Target, dihydroneopterin aldolase from Campylobacter: MQEFKLKIKDLEFETIIGILDFEREKKQRIVLNAEFLYEFSEEILDYRLLREFLLQAFDKNFDTLENALVYFQEHIPKNFKNITYFHIELSKTQIFKDCLVSVSLEYKR

Starting nanobody, numbered sequentially along the chain: QLQLVESGGGLVQAGGSMRLSCAASRNIVLYILGWHRQAPGKQRELVAKIGFVGIDYADSVKGRFTISRDNTKNTVYLQMNSLKVEDTAVYYCAAYLASTKKTYWGQGTQVTVSS

Here is the predicted structure of the unmutated complex.
Amino acid sequence: MQEFKLKIKDLEFETIIGILDFEREKKQRIVLNAEFLYEFSEEILDYRLLREFLLQAFDKNFDTLENALVYFQEHIPKNFKNITYFHIELSKTQIFKDCLVSVSLEYKR
Amino acid sequence: QLQLVESGGGLVQAGGSMRLSCAASRNIVLYILGWHRQAPGKQRELVAKIGFVGIDYADSVKGRFTISRDNTKNTVYLQMNSLKVEDTAVYYCAAYLASTKKTYWGQGTQVTVSS
Repeated sequence: MQEFKLKIKDLEFETIIGILDFEREKKQRIVLNAEFLYEFSEEILDYRLLREFLLQAFDKNFDTLENALVYFQEHIPKNFKNITYFHIELSKTQIFKDCLVSVSLEYKR
Repeated sequence: QLQLVESGGGLVQAGGSMRLSCAASRNIVLYILGWHRQAPGKQRELVAKIGFVGIDYADSVKGRFTISRDNTKNTVYLQMNSLKVEDTAVYYCAAYLASTKKTYWGQGTQVTVSS
């Protein structure tokens, strides 16, 4: 079975995330970078659905980047059954003037 | 523009069942779909929603109502069983797209539950 890699690069959105008082009160910009391995079969991996799924998750206003990543680990395989691997990185772009802060998670079937 | 049209409402006796349908004017595969209701003198409330992350129900309808969707027919359904007088309301179909944060609403269908 041929496997392919789908990348979602630099997906930007604003959400409430983080445990600091100001993070709970104001949305901050998050950049999501992801790659997915999927089996090429009769069912295609629809990147429109995948993108929308990732965005809708952040309406939950997660407490931490880790909580968001654990949510993806649980729910992506349930909703996209031909995905065999993914790596997702979430970056806070506005927390510091001089660096970005990122957390990532890797999933293997 | 996504247009939503509800159907299936009407008069039903308490303890009865009714199925609402909502037809969408275009493909709904990307949307979170839901049913809301508004009783006279009350605020509109969420009844049920269905999306990628599962199904949610209001506590007052759990076990009695079932939401489902058919993406090939661009239709969302609400099966309502064991109806109570307090279920009397106008029921609205809703569709939400997270990428735009936009919610689209139908015009509503009346459900009246008589004792």

All structures and binding effects here are computed predictions, not measurements.

## Trial 1

In our computational screen, the binder swaps L30R and F52Y are predicted to weaken binding. In the parent sequence, the best design so far, L30 rests against target R48, L49 and E52, and F52 against target L49 and F53. The variant has no reliable pose, but added polarity may suit this partly hydrophobic patch poorly.

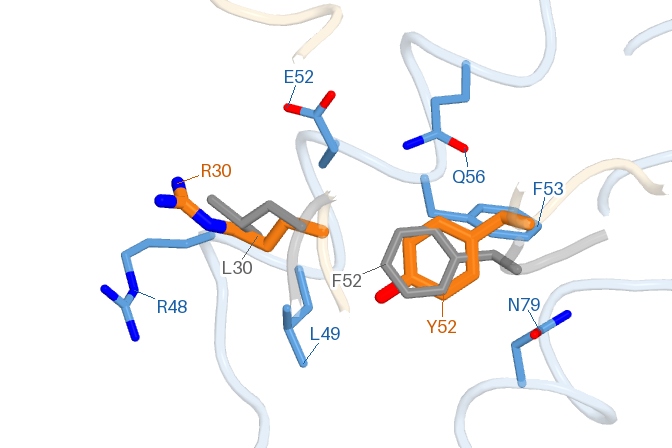
F52Y and L30R near target R48, L49, E52 and F53, with old side chains gray, new ones orange and target residues blue. These views use one predicted model apiece and draw its polar contacts as dashes; a bond that most other predictions lack is treated as absent in the text.

## Trial 2

With L30I and S99N, the binder is expected to hold the target far less firmly. Binder S99 hydrogen-bonds to target E52 through both backbone and side chain. Asparagine may be too long for that arrangement, though the pose is uncertain and isoleucine's different branching could also matter.

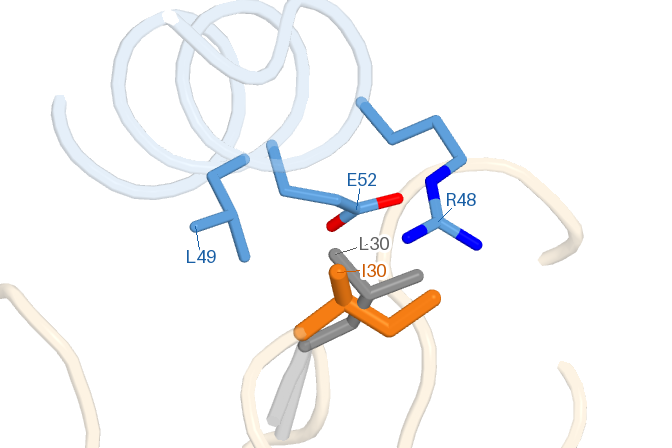
L30I beside target R48, L49 and E52.

## Trial 3

After V53L, L97N and K101H, predicted affinity is much lower. In the parent, V53 touches target F53 and Y71, L97 meets target E52, and K101 forms a salt bridge with target D59. The new contacts are unresolved, so no single swap can be blamed.

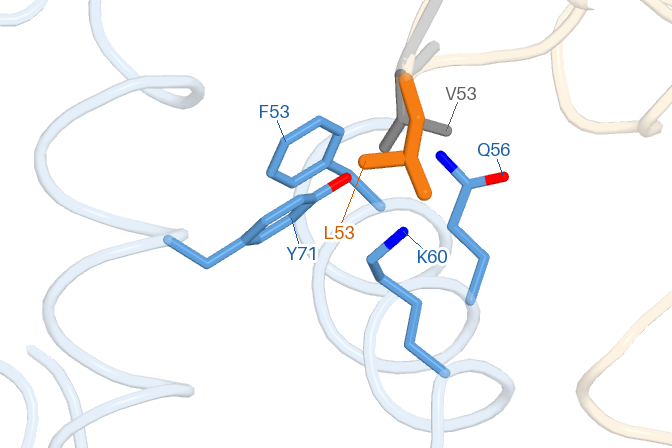
V53L laid onto the parent's pose, near target F53 and Y71.

## Trial 4

The model reports impaired binding for Y96R, L97S and K101R. The parent's Y96 hydrogen-bonds to target D59. Arginines could pair with that acid, but no dependable pose shows this, and serine probably gives up leucine's packing against target E52.

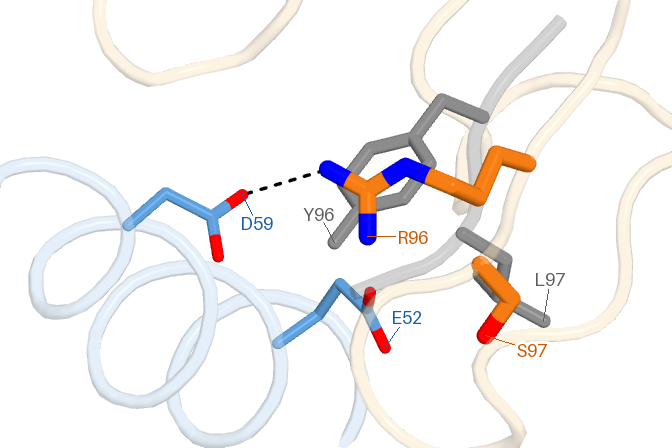
Y96R and L97S with target E52 and D59.

## Trial 5

Our screen predicts that L30K and F52V greatly weaken binding. Both original side chains cover target L49. The variant cannot be placed confidently, but a charged lysine and a short valine plausibly cover that leucine less well.

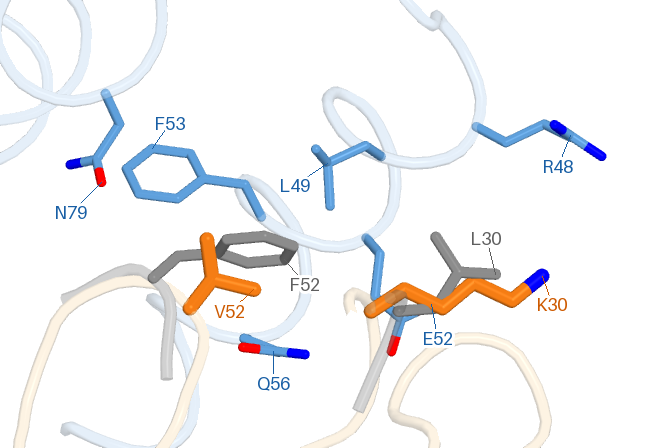
F52V and L30K near target R48, L49 and F53.

## Trial 6

With L30I, I32P and S99T, the modelled grip is much looser. Binder I32 normally lies against target Q56. Proline may distort the backbone there, and threonine may crowd the hydrogen bonds to target E52, although no trustworthy pose confirms either idea.

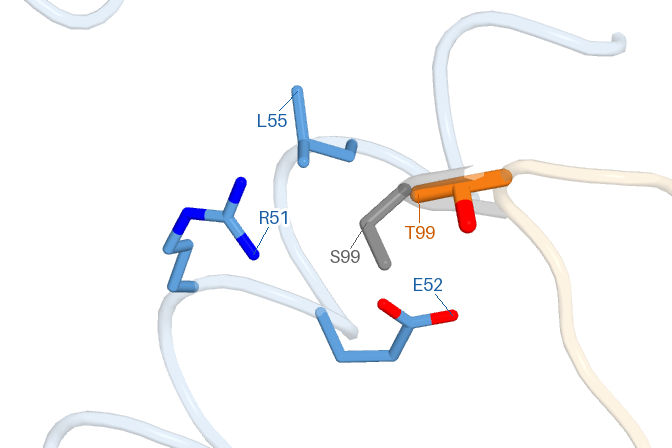
S99T beside target R51, E52 and L55.

## Trial 7

After F52R and V53M, computed affinity is about the same, and the parent sequence stays. Binder R52 trades packing on target L49 and F53 for F80, and hydrogen-bonds to the backbone of target N79. Binder M53 keeps target F53 and Y71 while adding Q56 and A57. Gains and losses may cancel.

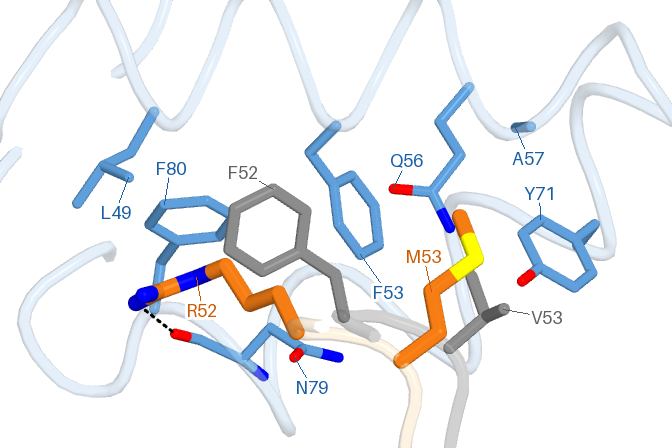
F52R and V53M among target F53, Q56, A57, Y71, N79 and F80.

## Trial 8

Model output for F52G, S99R and K101R shows severely impaired binding. Glycine removes the ring that sits on target L49 and F53, while bulky arginine replaces the serine bonded to target E52. Either could hurt, but the binding geometry is unsettled.

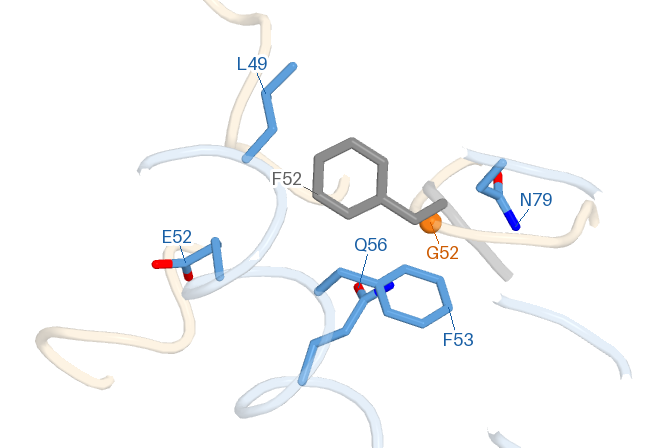
F52G overlaid on the parent's pose, near target L49, F53 and N79.

## Trial 9

In the screen, L97I and S99I are predicted to weaken binding sharply. Both parent residues contact target E52. No clear pose emerges, but isoleucine lacks serine's hydroxyl and cannot offer the carboxylate a side-chain hydrogen bond.

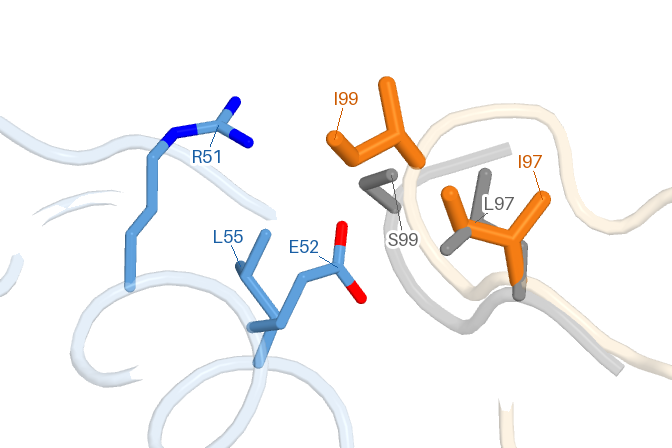
S99I and L97I with target R51, E52 and L55.

## Trial 10

With L30W, F52E and A98F, the binder's predicted hold is far weaker. Its small A98 fits against target L55 and Q56, with its backbone bonded to target E52. Without a reliable pose, crowding by the new rings and a charge beside hydrophobic residues are only plausible causes.

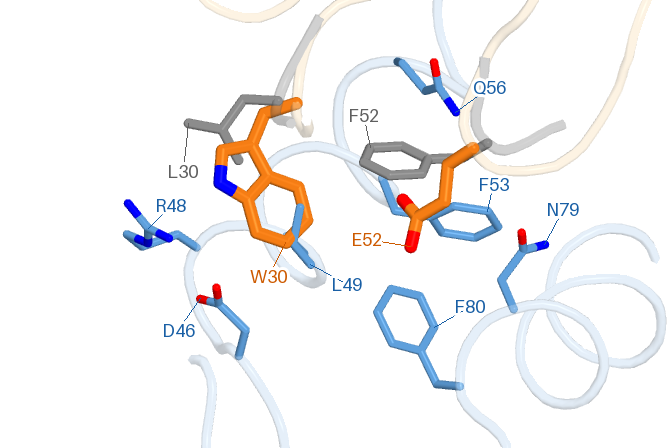
L30W and F52E laid onto the parent's pose, near target R48, L49 and F53.

## Trial 11

After Y96N and A98H, expected affinity falls steeply. Asparagine may not reach target D59 as tyrosine does, and histidine may overfill alanine's place by target L55. The variant's own contacts remain uncertain.

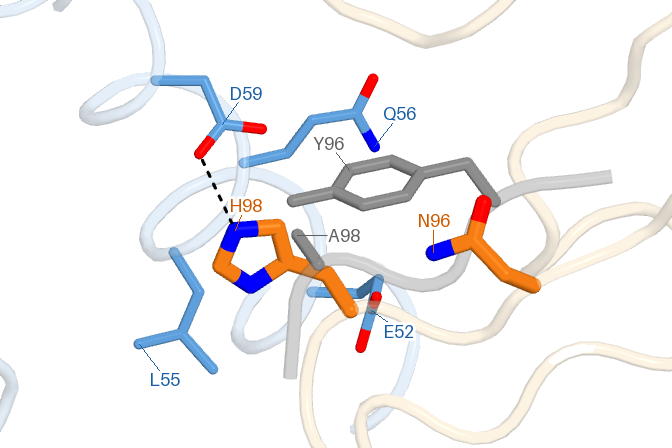
A98H and Y96N near target E52, L55, Q56 and D59.

## Trial 12

For F52G, Y96W and S99D, the model gives greatly impaired binding. It finds no convincing pose. The phenyl ring on target L49 and F53 is gone again, a larger ring replaces the tyrosine at target D59, and aspartate could repel target E52.

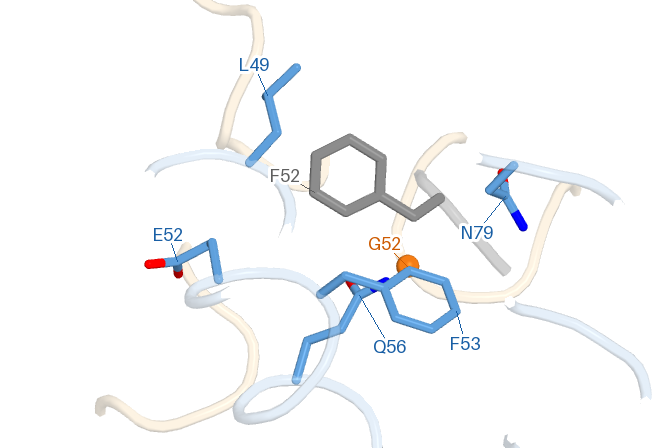
F52G superimposed on the parent's pose, with target L49, E52 and F53.

## Trial 13

Our screen predicts that V29K, F52L and K101R greatly strengthen binding, and this variant becomes the parent sequence. Binder L52 keeps target L49 and F53, adds E52 and Q56, and moves its backbone hydrogen bond from target N79 to Q56. The backbone of binder L30 also bonds to Q56. Binder V53 shifts from target Y71 to Q56 and A57, while binder A98 leaves Q56.

Binder K29 still touches target L49. R101 has no stable contact, giving up both the salt bridge to target D59 and a like-charge approach to target K27. Leucine may let the loops settle more closely around Q56, but the three swaps are not tested separately.

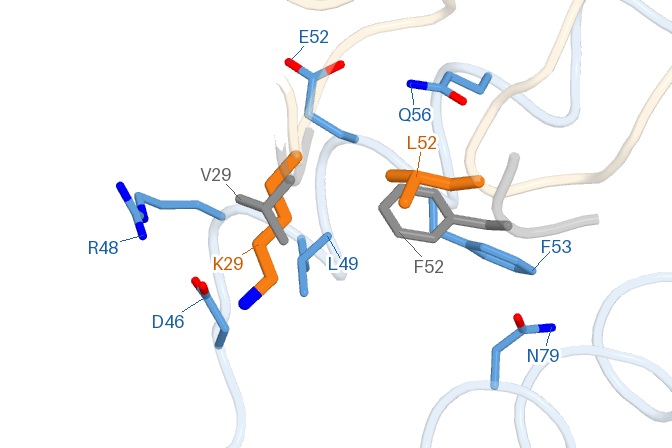
F52L and V29K among target L49, E52, F53, Q56 and N79.

## Trial 14

With L30Q, L52V and V53Y, the binder is predicted to hold far less firmly than its new parent. Both leucines whose backbones bond to target Q56 are replaced, and tyrosine may be too large for valine's site by target F53 and A57. The pose is too doubtful to separate these effects.

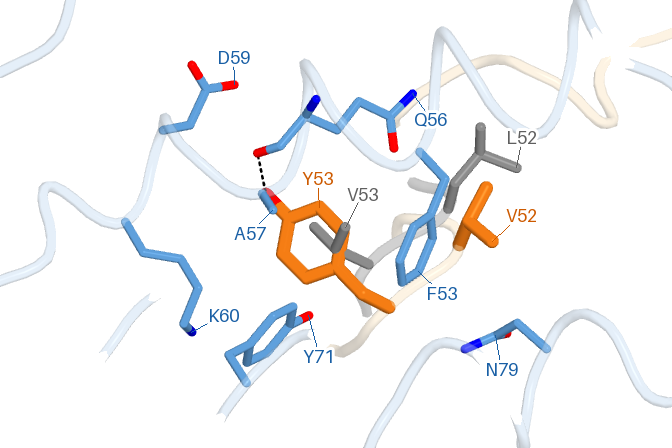
V53Y and L52V near target F53, Q56, A57 and K60.

## Trial 15

After V53I and L97A, modelled affinity is much lower. Binder I53 keeps target Q56 and A57 but loses F53 and K60, and A97 only grazes target E52. Both swaps stay hydrophobic, which suggests that shape and reach matter too.

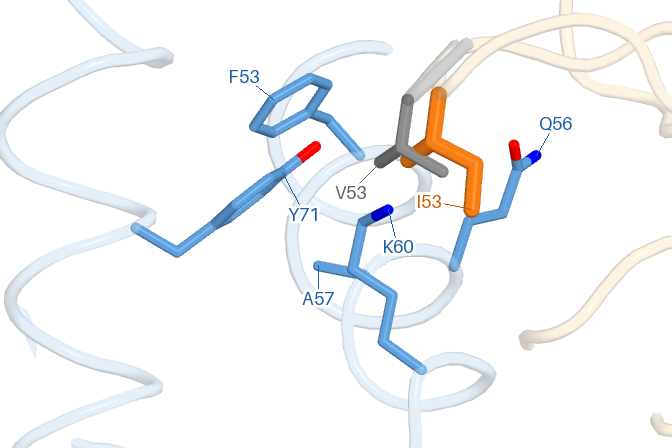
V53I beside target F53, Q56, A57 and K60.

## Trial 16

The model's output for K29I and G51D is impaired binding. Binder I29 merely brushes target R48 and L49, and D51, like glycine, hardly meets target Q56. Binder Y96 and A98 regain earlier contacts, but both backbone bonds to Q56 disappear, along with binder V53's packing there. Those losses probably outweigh the gains.

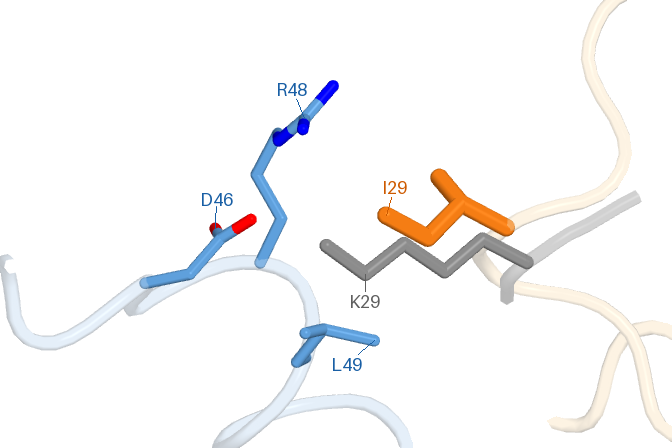
K29I near target D46, R48 and L49.

## Trial 17

In the screen, G51S and S99F are predicted to weaken binding greatly. Binder S51 remains marginal at target Q56. F99 leans on target R51 and keeps its backbone bond to target E52, but the side-chain bond is lost. A new salt bridge from binder K49 to target D59 apparently does not compensate.

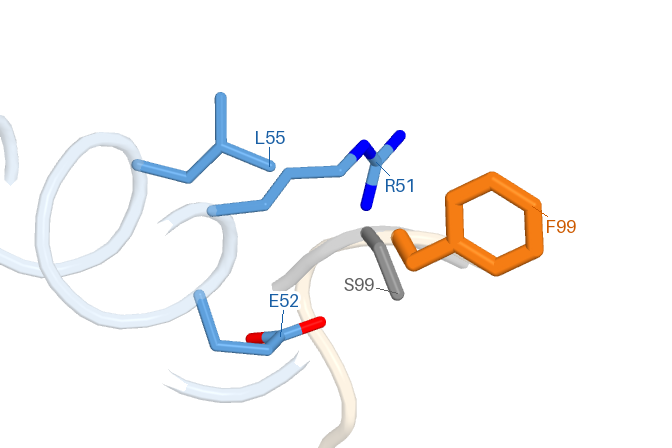
S99F with target R51, E52 and L55.

## Trial 18

With Y96H and T100A, the binder is expected to hold the target more firmly, and both swaps join the parent sequence. Neither position has a lasting target contact before or after, so the contacts do not explain the gain.

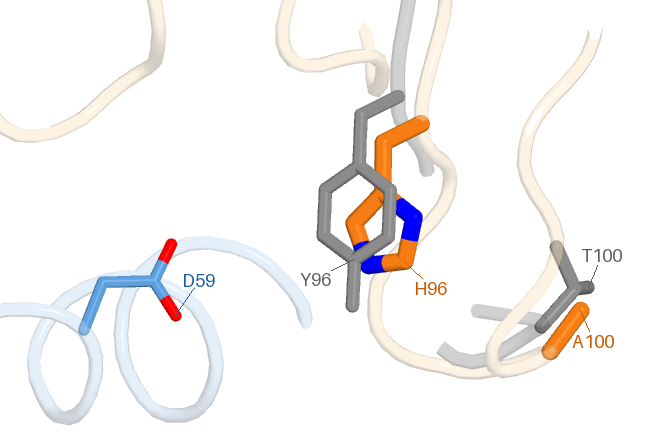
Y96H and T100A shown with target D59.

## Trial 19

After L30I, Y31N and S99V, predicted affinity is far lower. Binder I30 preserves leucine's contacts, and position 31 still only skims target Q56. V99 touches target L55 but loses both hydrogen bonds to target E52, the likeliest cause, though binder V53 also loses target K60.

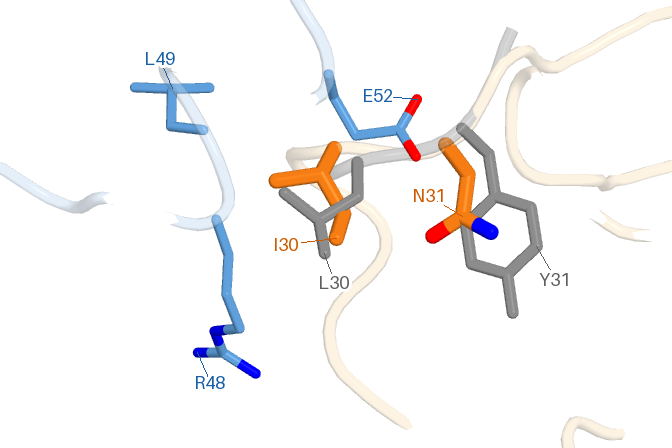
L30I and Y31N near target R48, L49 and E52.

## The resulting design

The best design carries V29K, F52L, Y96H, T100A and K101R. It is predicted to bind far better than the start, with moderate confidence in its interface.

Final sequence: QLQLVESGGGLVQAGGSMRLSCAASRNIKLYILGWHRQAPGKQRELVAKIGLVGIDYADSVKGRFTISRDNTKNTVYLQMNSLKVEDTAVYYCAAHLASARKTYWGQGTQVTVSS

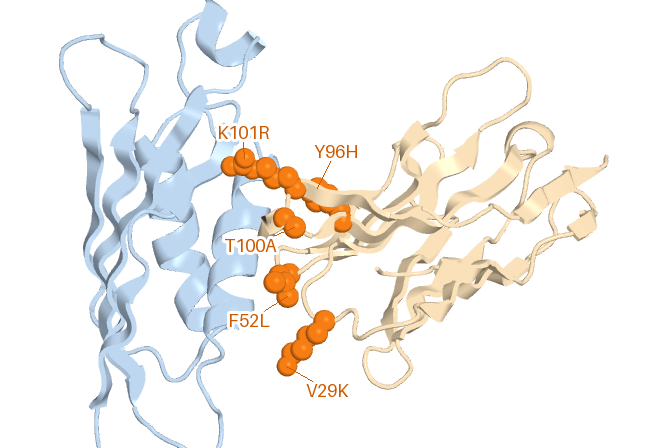
The whole final complex, with the target pale blue, the binder pale orange and side chains that differ from the start as orange spheres.

## What the target wants

The predictions favor moderately sized aliphatic side chains against the target's helical surface from R48 to K60. Binder L30 and L52 cover target L49 and its neighbors while their backbones bond to target Q56. Binder V53 fits beside target F53 and A57, and binder K29 and I32 add packing. In CDR3, the favored arrangement is L97 against target E52, with small A98 and S99 hydrogen-bonding to it. Binder K49 supplies a salt bridge to target D59.

The predictions argue against bulk at binder position 98, charge or polarity at 30, and anything that disturbs the hydrogen bonds to target E52 or Q56. Every variant that replaces binder S99 fares far worse. Because the swaps always come in groups, these preferences for individual positions remain inferences.